# Nanobody swaps against damage-inducible protein DinB

The starting design is a 126-residue nanobody with no reliably predicted way of sitting on its target, damage-inducible protein DinB. All structures and binding effects here are model predictions, not experimental findings.

Target sequence: MKSYFHQLFDYNYYCNKKLIEACSEMKEVSARTAELFSHILNAHHIWNARLNGSEPQYGVWDVHALSDWADIHYENQRASFELITNADDLEKRVGYENSEGRSFSNTLRDILFHILNHSTHHRAQIVAEIRASGAEPPALDYIFYKR

Starting nanobody: QVQLVESGGGPVEAGGSLRLSCAASGRTSGINTMAWFRQAPGKEREFLSVLNWLVNKTSIADSVKGRFTMSRDPAKITVYLQMNGLKPEDTAVYYCAARNVIGRYTSTDEKGYDDWGQGTQVTVSS

This is the structural model for those sequences.
């Protein structure tokens, strides 16, 4: 299971890197695209911080400059790989509180999948924004990545 | 809930070493975090070290870094605090704490821990 999650996080890393490259080649990146991509980075960071028991450095809707995206993305990947590698049991339940003080319990496996699935969801919104701007977004289908 | 029992305290000479143990029992399957704190007479509890059970990762307070280390035995649901180079100012009651919900308090804040042991006395003579 760990090896599969490492592969899925490698795909997630590839996808965000492709979007950073595409956005860096654009004359202008829309505010909506910047908000959505920053949200992907922030949510991933917040989950990693929660699992490590550390304070998050970013709020969920903080906006990052395009020039910062690659470094935040790299650190998110490094931290997730460390978490997966060092975990004893991906089926262990993790109790946590949300920002409103409500308690929840999920398996470590489901939290890791949530990071990936949440990123995929918002990447689809970014792809739509890029296409609406007249630019050609990268092809991000998982099965094409694995060919 | 979780019951925590510390052991291994006692008198020790300055410069000496002690190894504290904290065995957990009860509803241990939900433990995310275990930590060591200490309280000297007339002082507030002081954070010493924490172990994240999910990923077997430890952190040590700067005040004891290099002298104290934390470890675990997952089969016994037990954590240890190895204390080297002990000083008279290390004289305190040492407490083990456990947390099963990662909350709004950081892992170094005593308010984030719901289950506490009764403590073990460490007395370092000069």
């Amino acid at each position: 299971m760990k090896s599969y999650f490492h592969q899925l996080f490698d795909y997630n890393y590839y996808c965000n890197k492709k979007l950073i490259e595409a956005c860096s080649e654009m004359k202008e990146v829309s505010a909506r695209t910047a908000e959505l991509f920053s949200h992907i980075l922030n949510a991933h960071h917040i989950w990693n911080a929660r699992l490590n028991g550390s304070e998050p450095q970013y709020g969920v809707w903080d906006v990052h400059a395009l020039s910062d995206w690659a470094d935040i993305h790299y650190e998110n990947q490094r931290a997730s790989f460390e978490l997966i590698t060092n975990a004893d049991d991906l089926e262990k339940r993790v109790g946590y509180e949300n920002s409103e003080g409500r308690s929840f319990s999920n398996t470590l496996r489901d939290i890791l999948f949530h990071i990936l699935n949440h990123s995929t969801h918002h990447r689809a919104q970014i792809v739509a924004e890029i296409r609406a701007s007249g630019a050609e977004p990268p092809a991000l289908d998982y099965i094409f990545y694995k060919r | 809930q979780v019951q925590l029992v510390e052991s291994g305290g006692g008198p020790v000479e300055a410069g000496g070493s002690l190894r504290l143990s904290c065995a957990a029992s009860g509803r241990t399957s939900g433990i995310n975090t275990m930590a060591w704190f200490r309280q000297a007479p007339g002082k507030e509890r002081e954070f010493l070290s924490v172990l994240n059970w999910l990923v077997n990762k430890t952190s040590i307070a700067d005040s004891v870094k290099g002298r104290f280390t934390m470890s675990r035995d997952p089969a016994k649901i037990t954590v240890y605090l190895q204390m080297n180079g002990l000083k008279p100012e290390d004289t305190a009651v040492y407490y083990c704490a456990a947390r099963n919900v990662i909350g709004r308090y950081t892992s170094t804040d005593e308010k984030g821990y719901d289950d506490w042991g009764q403590g073990t006395q460490v007395t370092v003579s000069s």

Residues are numbered sequentially along each chain, not by an antibody scheme. Each mutant is built on and compared with the template, the best design up to that point.

## 1. Arg104Phe

Binder Arg104, in CDR3, has no assignable partner because the starting pose is uncertain. With Arg104Phe, predicted affinity for the target worsens. The mutant's placement is also uncertain, so contacts cannot explain the result. The swap is dropped.

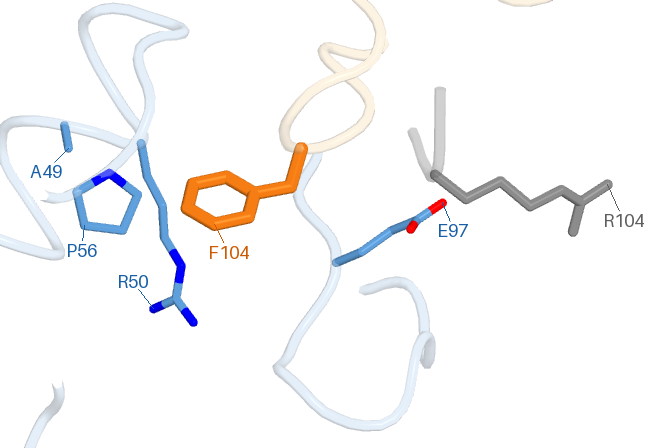
Arg104Phe with the old binder overlaid on the new pose, old side chain gray, new one orange, and target Ala49, Arg50, Pro56 and Glu97 blue. These views use one predicted model apiece and draw its polar contacts as dashes; some don't hold up in repeat predictions, and the text doesn't count them.

## 2. Trp53Tyr

Binder Trp53, in CDR2, likewise has no known partner. With Trp53Tyr, predicted binding improves greatly, and this mutant becomes the template.

The nanobody now settles into a pose, yet Tyr53 makes no consistent contact with DinB. The benefit may be indirect, with the smaller ring perhaps letting the loops fit the target.

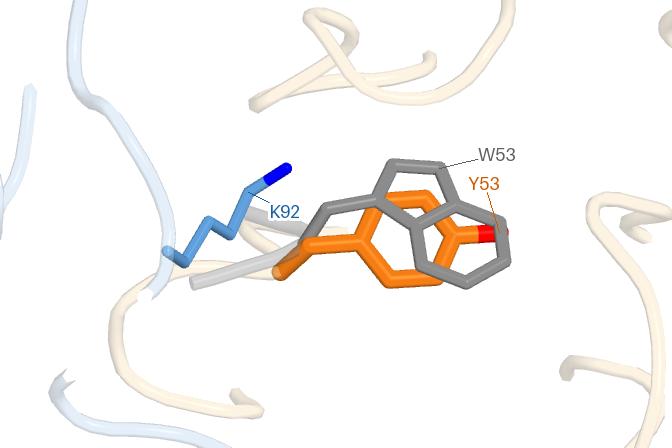
Trp53Tyr, shown with target Lys92.

## 3. Arg104Phe

In the new template, binder Arg104 has no lasting contact with DinB. With Arg104Phe, the nanobody likely ranks below the template as a binder, and the swap is not kept.

Phe104 finds no partner either. Binder Ser107 gains a hydrogen bond to the backbone of target Gly53, but binder Ile102 loses its packing against target Leu51 and Val94. The swap may disturb how CDR3 sits.

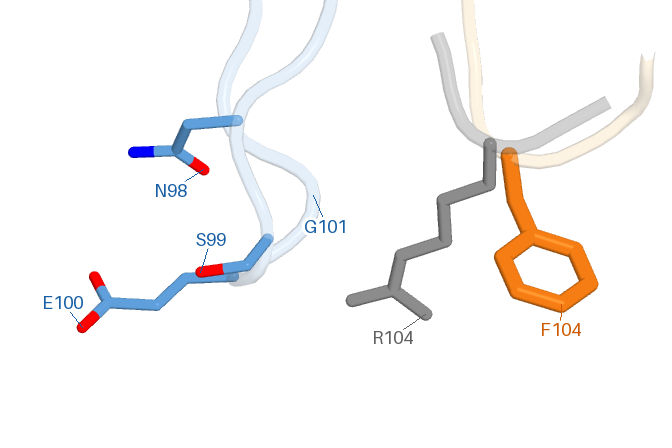
Arg104Phe, shown with target Asn98, Ser99, Glu100 and Gly101.

## 4. Val55Asn

Binder Val55, in CDR2, rests against Leu83 on a target helix. With Val55Asn, the binder may well bind more avidly, according to the prediction, and the swap joins the template.

Asn55 still rests on Leu83 and adds a hydrogen bond to target Asn52. A small amide probably suits this partly polar spot because it offers both kinds of contact.

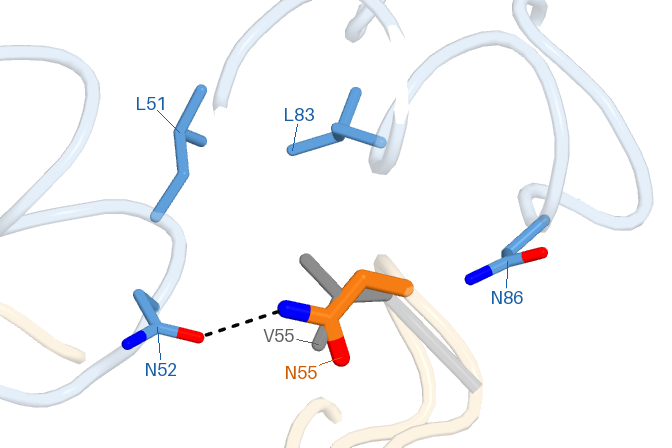
Val55Asn, shown with target Leu51, Asn52, Leu83 and Asn86.

## 5. Lys57Arg

Binder Lys57, in CDR2, lies against the helical target residue Glu82 and forms a salt bridge with it. Lys57Arg is predicted to be binding-neutral, so the template stands.

Arginine keeps the salt bridge without the packing, while binder Ser107 gains contact with target Gly53. Either positive side chain appears to serve.

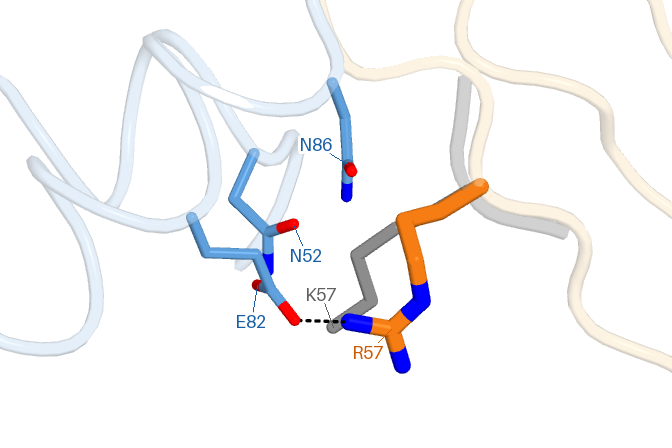
Lys57Arg, shown with target Asn52, Glu82 and Asn86.

## 6. Gly103His

Binder Gly103, in CDR3, only grazes target Arg50 and Glu97. Gly103His lowers the computed affinity and is set aside.

His103 leans on Glu97, and binder Ser107 packs and hydrogen-bonds with target Gly53. However, neighboring Ile102 comes away from target Leu51 and Val94. The loop may need glycine's small size or backbone freedom to seat properly.

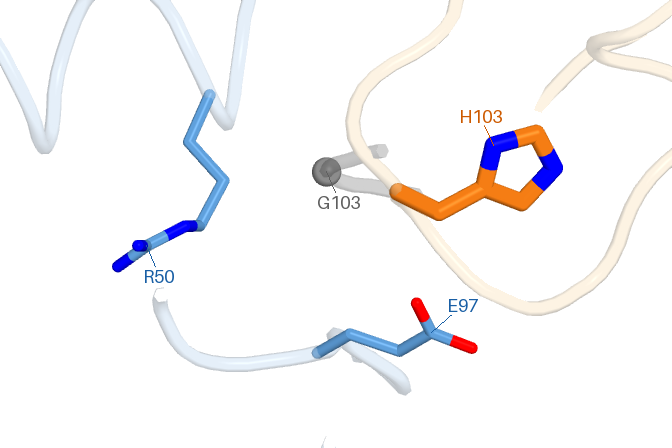
Gly103His, shown with target Arg50 and Glu97.

## 7. Arg104Phe

With Asn55 in the template, binder Arg104 just brushes target Glu97. With Arg104Phe, modelled binding weakens, so arginine stays.

Phe104 holds no stable contact. As in mutant 3, binder Ser107 bonds to the backbone of target Gly53 while binder Ile102 loses target Leu51 and Val94. Removing a positive charge near Glu97 may add to the cost.

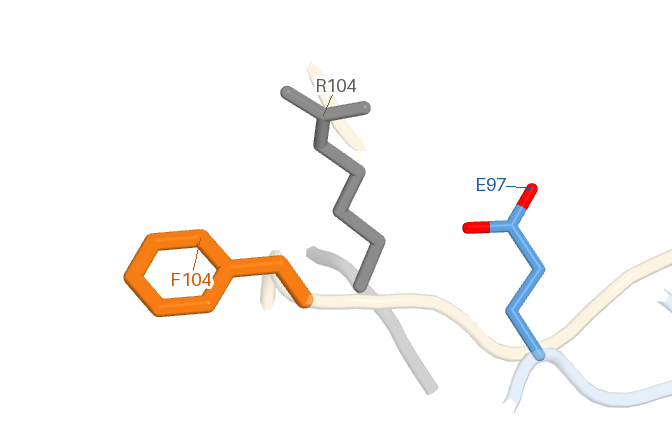
Arg104Phe, shown with target Glu97.

## 8. Asn56Lys and Lys57Asn

In CDR2, binder Asn56 hydrogen-bonds to target Asp88 and the backbone of target Asn86, while Lys57 packs and pairs with target Glu82. With Asn56Lys and Lys57Asn, the design is expected to rank below the template as a binder. Neither swap is kept.

Lys56 keeps the backbone bond, packs against Asn86 and forms a salt bridge with Asp88, while Asn57 only hydrogen-bonds to Glu82. New hydrogen bonds link binder Asn52, Asn55 and Ser107 to target Asn52, Asn86 and Gly53, respectively.

Against this, binder framework residue Arg72 loses its own salt bridge to Asp88, and binder Ile102 loses target Leu51 and Val94. Moving the charge may displace an existing pairing while leaving Glu82 less well matched, though the two swaps cannot be judged separately.

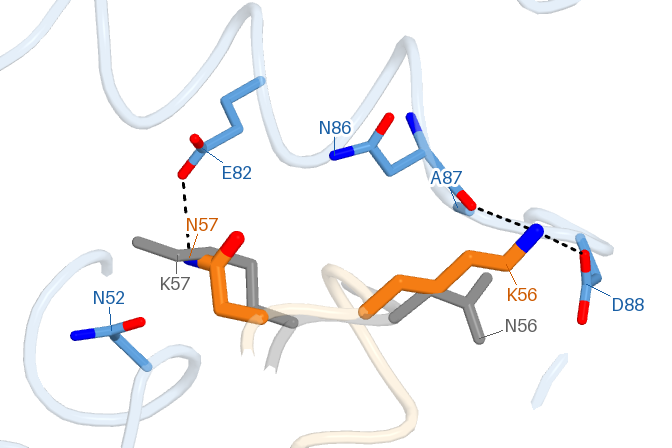
Asn56Lys and Lys57Asn, shown with target Asn52, Glu82, Asn86, Ala87 and Asp88.

## 9. Leu54Ile and Ser107Leu

Binder Leu54, in CDR2, nestles against target Leu51, Lys92 and Val94. Binder Ser107, in CDR3, shares a backbone hydrogen bond with target Gly53. With Leu54Ile and Ser107Leu, the binder may well bind just as before in the model, and the template is unchanged.

Ile54 trades Lys92 for target Leu108. Leu107 keeps the backbone bond and packs against Gly53, but binder Ile102 loses target Leu51. These gains and losses may cancel.

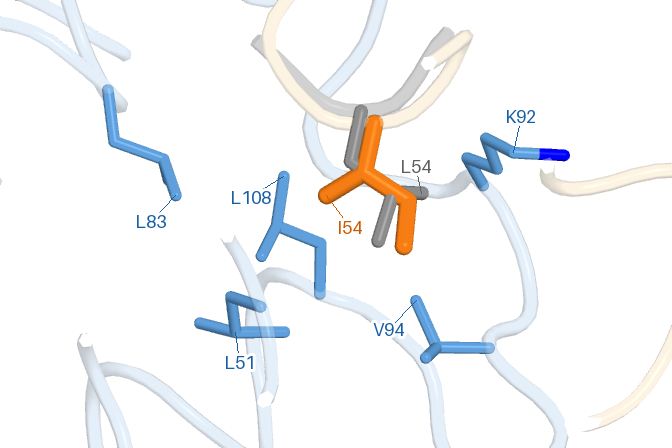
Leu54Ile, shown with target Leu51, Leu83, Lys92, Val94 and Leu108.

## 10. Val101Thr and Ile102Pro

In CDR3, binder Val101 lies on target Tyr96 and Glu97. Binder Ile102 packs against target Arg50, Leu51, Val94 and Tyr96, and its backbone hydrogen-bonds to that of Gly95 and Glu97 in a target strand. Together, Val101Thr and Ile102Pro are a large predicted loss for binding and are discarded.

The mutant cannot be placed reliably on DinB. Proline lacks the backbone NH used in strand pairing, and threonine makes a nonpolar contact more polar. Either or both could be responsible.

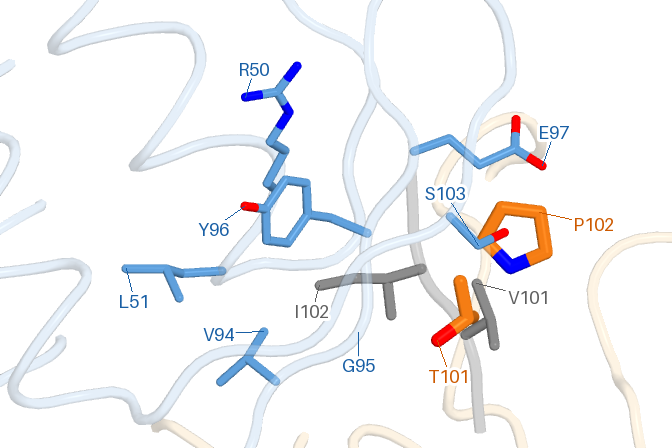
Val101Thr and Ile102Pro, shown with target Arg50, Leu51, Val94, Gly95, Tyr96 and Glu97.

## 11. Ile102Leu

Binder Ile102 both pairs with the target strand and covers Arg50, Leu51, Val94 and Tyr96. Under Ile102Leu, predicted affinity is maintained, and the template keeps isoleucine.

Leu102 gives up Val94 but preserves the other packing and the backbone bonds to Gly95 and Glu97. The site seems to tolerate a different hydrophobic shape when the strand pairing survives.

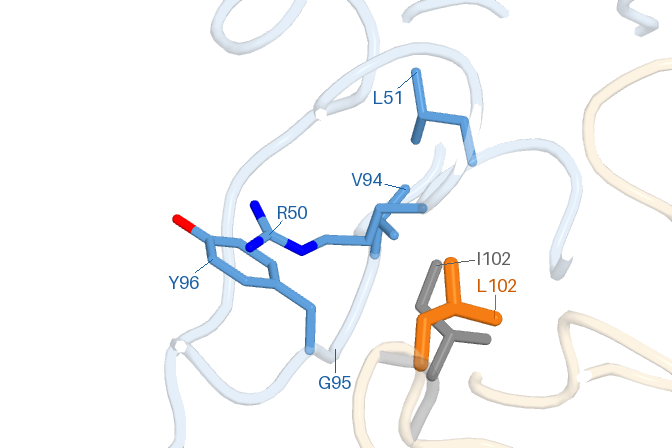
Ile102Leu, shown with target Arg50, Leu51, Val94, Gly95 and Tyr96.

## 12. Lys57Arg and Ser107Phe

Binder Lys57 packs and pairs with target Glu82, and binder Ser107 meets target Gly53 backbone to backbone. With Lys57Arg and Ser107Phe, computed binding improves, and both enter the template.

Arg57 keeps the salt bridge. Phe107 keeps the backbone bond and lays its ring against target Asn52 and Gly53, where a helix gives way to a loop. Since Lys57Arg alone was predicted to be neutral on the same template, the added ring is the likelier source of the gain.

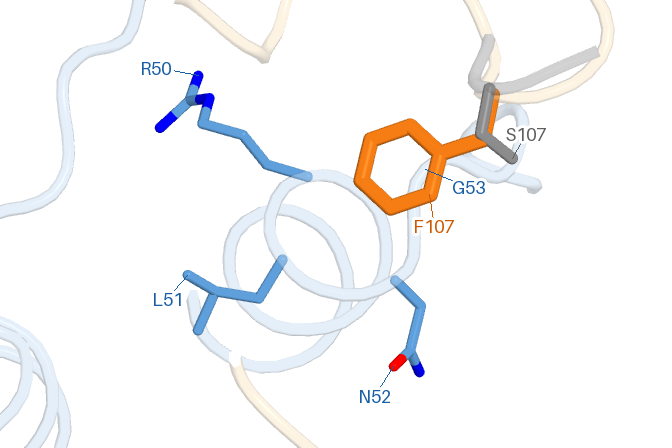
Ser107Phe, shown with target Arg50, Leu51, Asn52 and Gly53.

## 13. Thr106Pro

Binder Thr106, in CDR3, sits against the target loop residues Ser54 and Glu55. With Thr106Pro, the nanobody likely ranks below the template in predicted binding, so threonine stays.

Pro106 touches the same residues, leaving the drop unexplained by contacts. Proline may constrain the loop unfavorably.

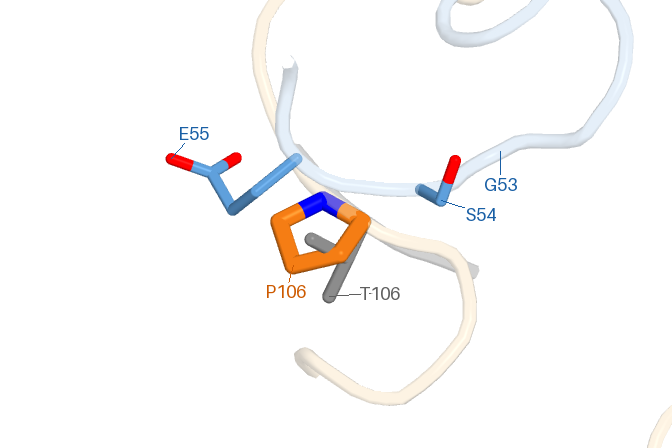
Thr106Pro, shown with target Gly53, Ser54 and Glu55.

## 14. Arg104Phe

Binder Arg104 now packs against target Glu97. With Arg104Phe, the binder may well bind far less avidly, going by the model, and the swap is rejected.

The ring touches target Glu97, Asn98 and Ser99, while binder Ile102 loses target Leu51. This polar surface probably offers phenylalanine little. Every Arg104Phe mutant with a defined pose loses some Ile102 packing, which suggests a cost to the wider loop.

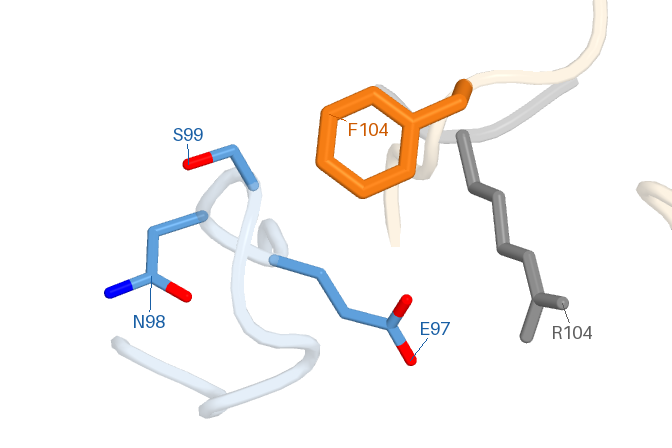
Arg104Phe, shown with target Glu97, Asn98 and Ser99.

## 15. Gly103Met

Binder Gly103 makes only glancing contact with target Arg50 and Glu97. Gly103Met is a large loss for modelled binding and is not carried forward.

Met103 presses against target Arg50, Tyr96 and Glu97, and binder Arg104 gains a salt bridge to Glu97. However, binder Ile102 loses its backbone bond to Glu97. As with histidine, a bulky side chain here appears to unseat its neighbor.

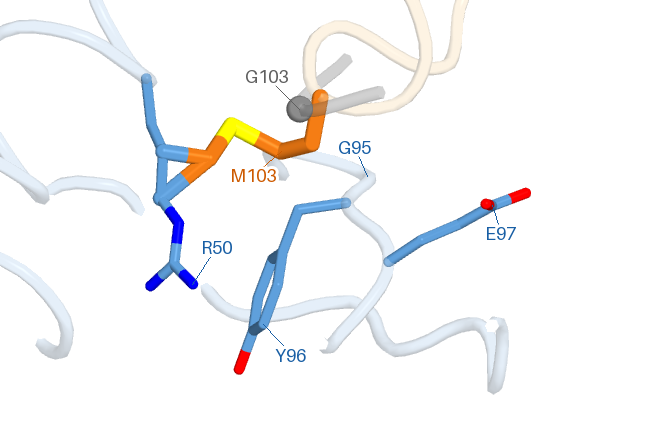
Gly103Met, shown with target Arg50, Gly95, Tyr96 and Glu97.

## 16. Leu54Ile

Binder Leu54 contacts target Leu51, Lys92 and Val94. With Leu54Ile, predicted affinity improves, and the mutant becomes the template.

Ile54 again exchanges Lys92 for target Leu108, giving it wholly hydrophobic partners. Binder Phe107 gains target Leu51, although binder Ser29 loses a backbone hydrogen bond to Lys92. Unlike in mutant 9, which had Lys57 and Leu107, binder Ile102 keeps Leu51. The benefit may therefore depend on the surrounding residues.

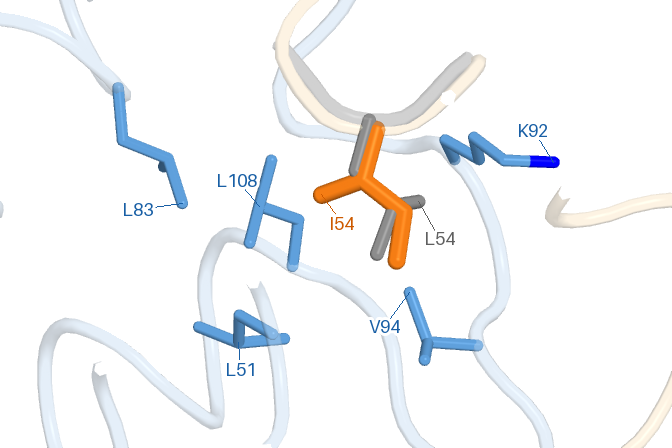
Leu54Ile, shown with target Leu51, Leu83, Lys92, Val94 and Leu108.

## The best design

Mutant 16 is the best overall, carrying Trp53Tyr, Leu54Ile, Val55Asn, Lys57Arg and Ser107Phe. It has a confidently modelled interface and is predicted to bind far better than the start.

Final nanobody: QVQLVESGGGPVEAGGSLRLSCAASGRTSGINTMAWFRQAPGKEREFLSVLNYINNRTSIADSVKGRFTMSRDPAKITVYLQMNGLKPEDTAVYYCAARNVIGRYTFTDEKGYDDWGQGTQVTVSS

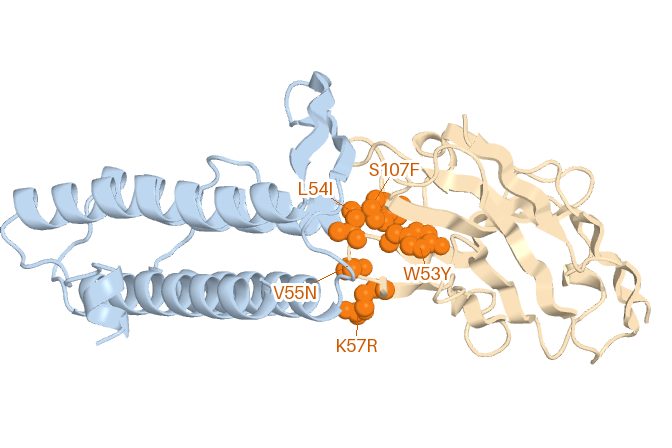
The final complex, with DinB pale blue, the nanobody pale orange and side chains that differ from the start as orange spheres.

## What DinB wants from a binder

The predictions favor hydrophobic cover around target Leu51 and Val94, supplied by binder Ile54, Phe107 and an isoleucine or leucine at 102. That last residue should pair its backbone with target Gly95 and Glu97, with binder Val101 resting on Tyr96 alongside.

Around this core, they favor polar partners: binder Asn55 for target Asn52, Asn56 for target Asn86 and Asp88, arginine or lysine at 57 for target Glu82, and framework Arg72 for Asp88. In CDR1, binder Ile31 and Asn32 hydrogen-bond to target Lys92 and Gly95, though neither was varied. Tyrosine is strongly preferred to tryptophan at binder position 53 despite making no steady contact.

The predictions disfavor bulk at binder position 103, phenylalanine at 104, proline at 106, Thr101 combined with Pro102, and moving the positive charge from 57 to 56. Extra contacts tend not to pay when they come at the expense of Ile102's packing or backbone bonds.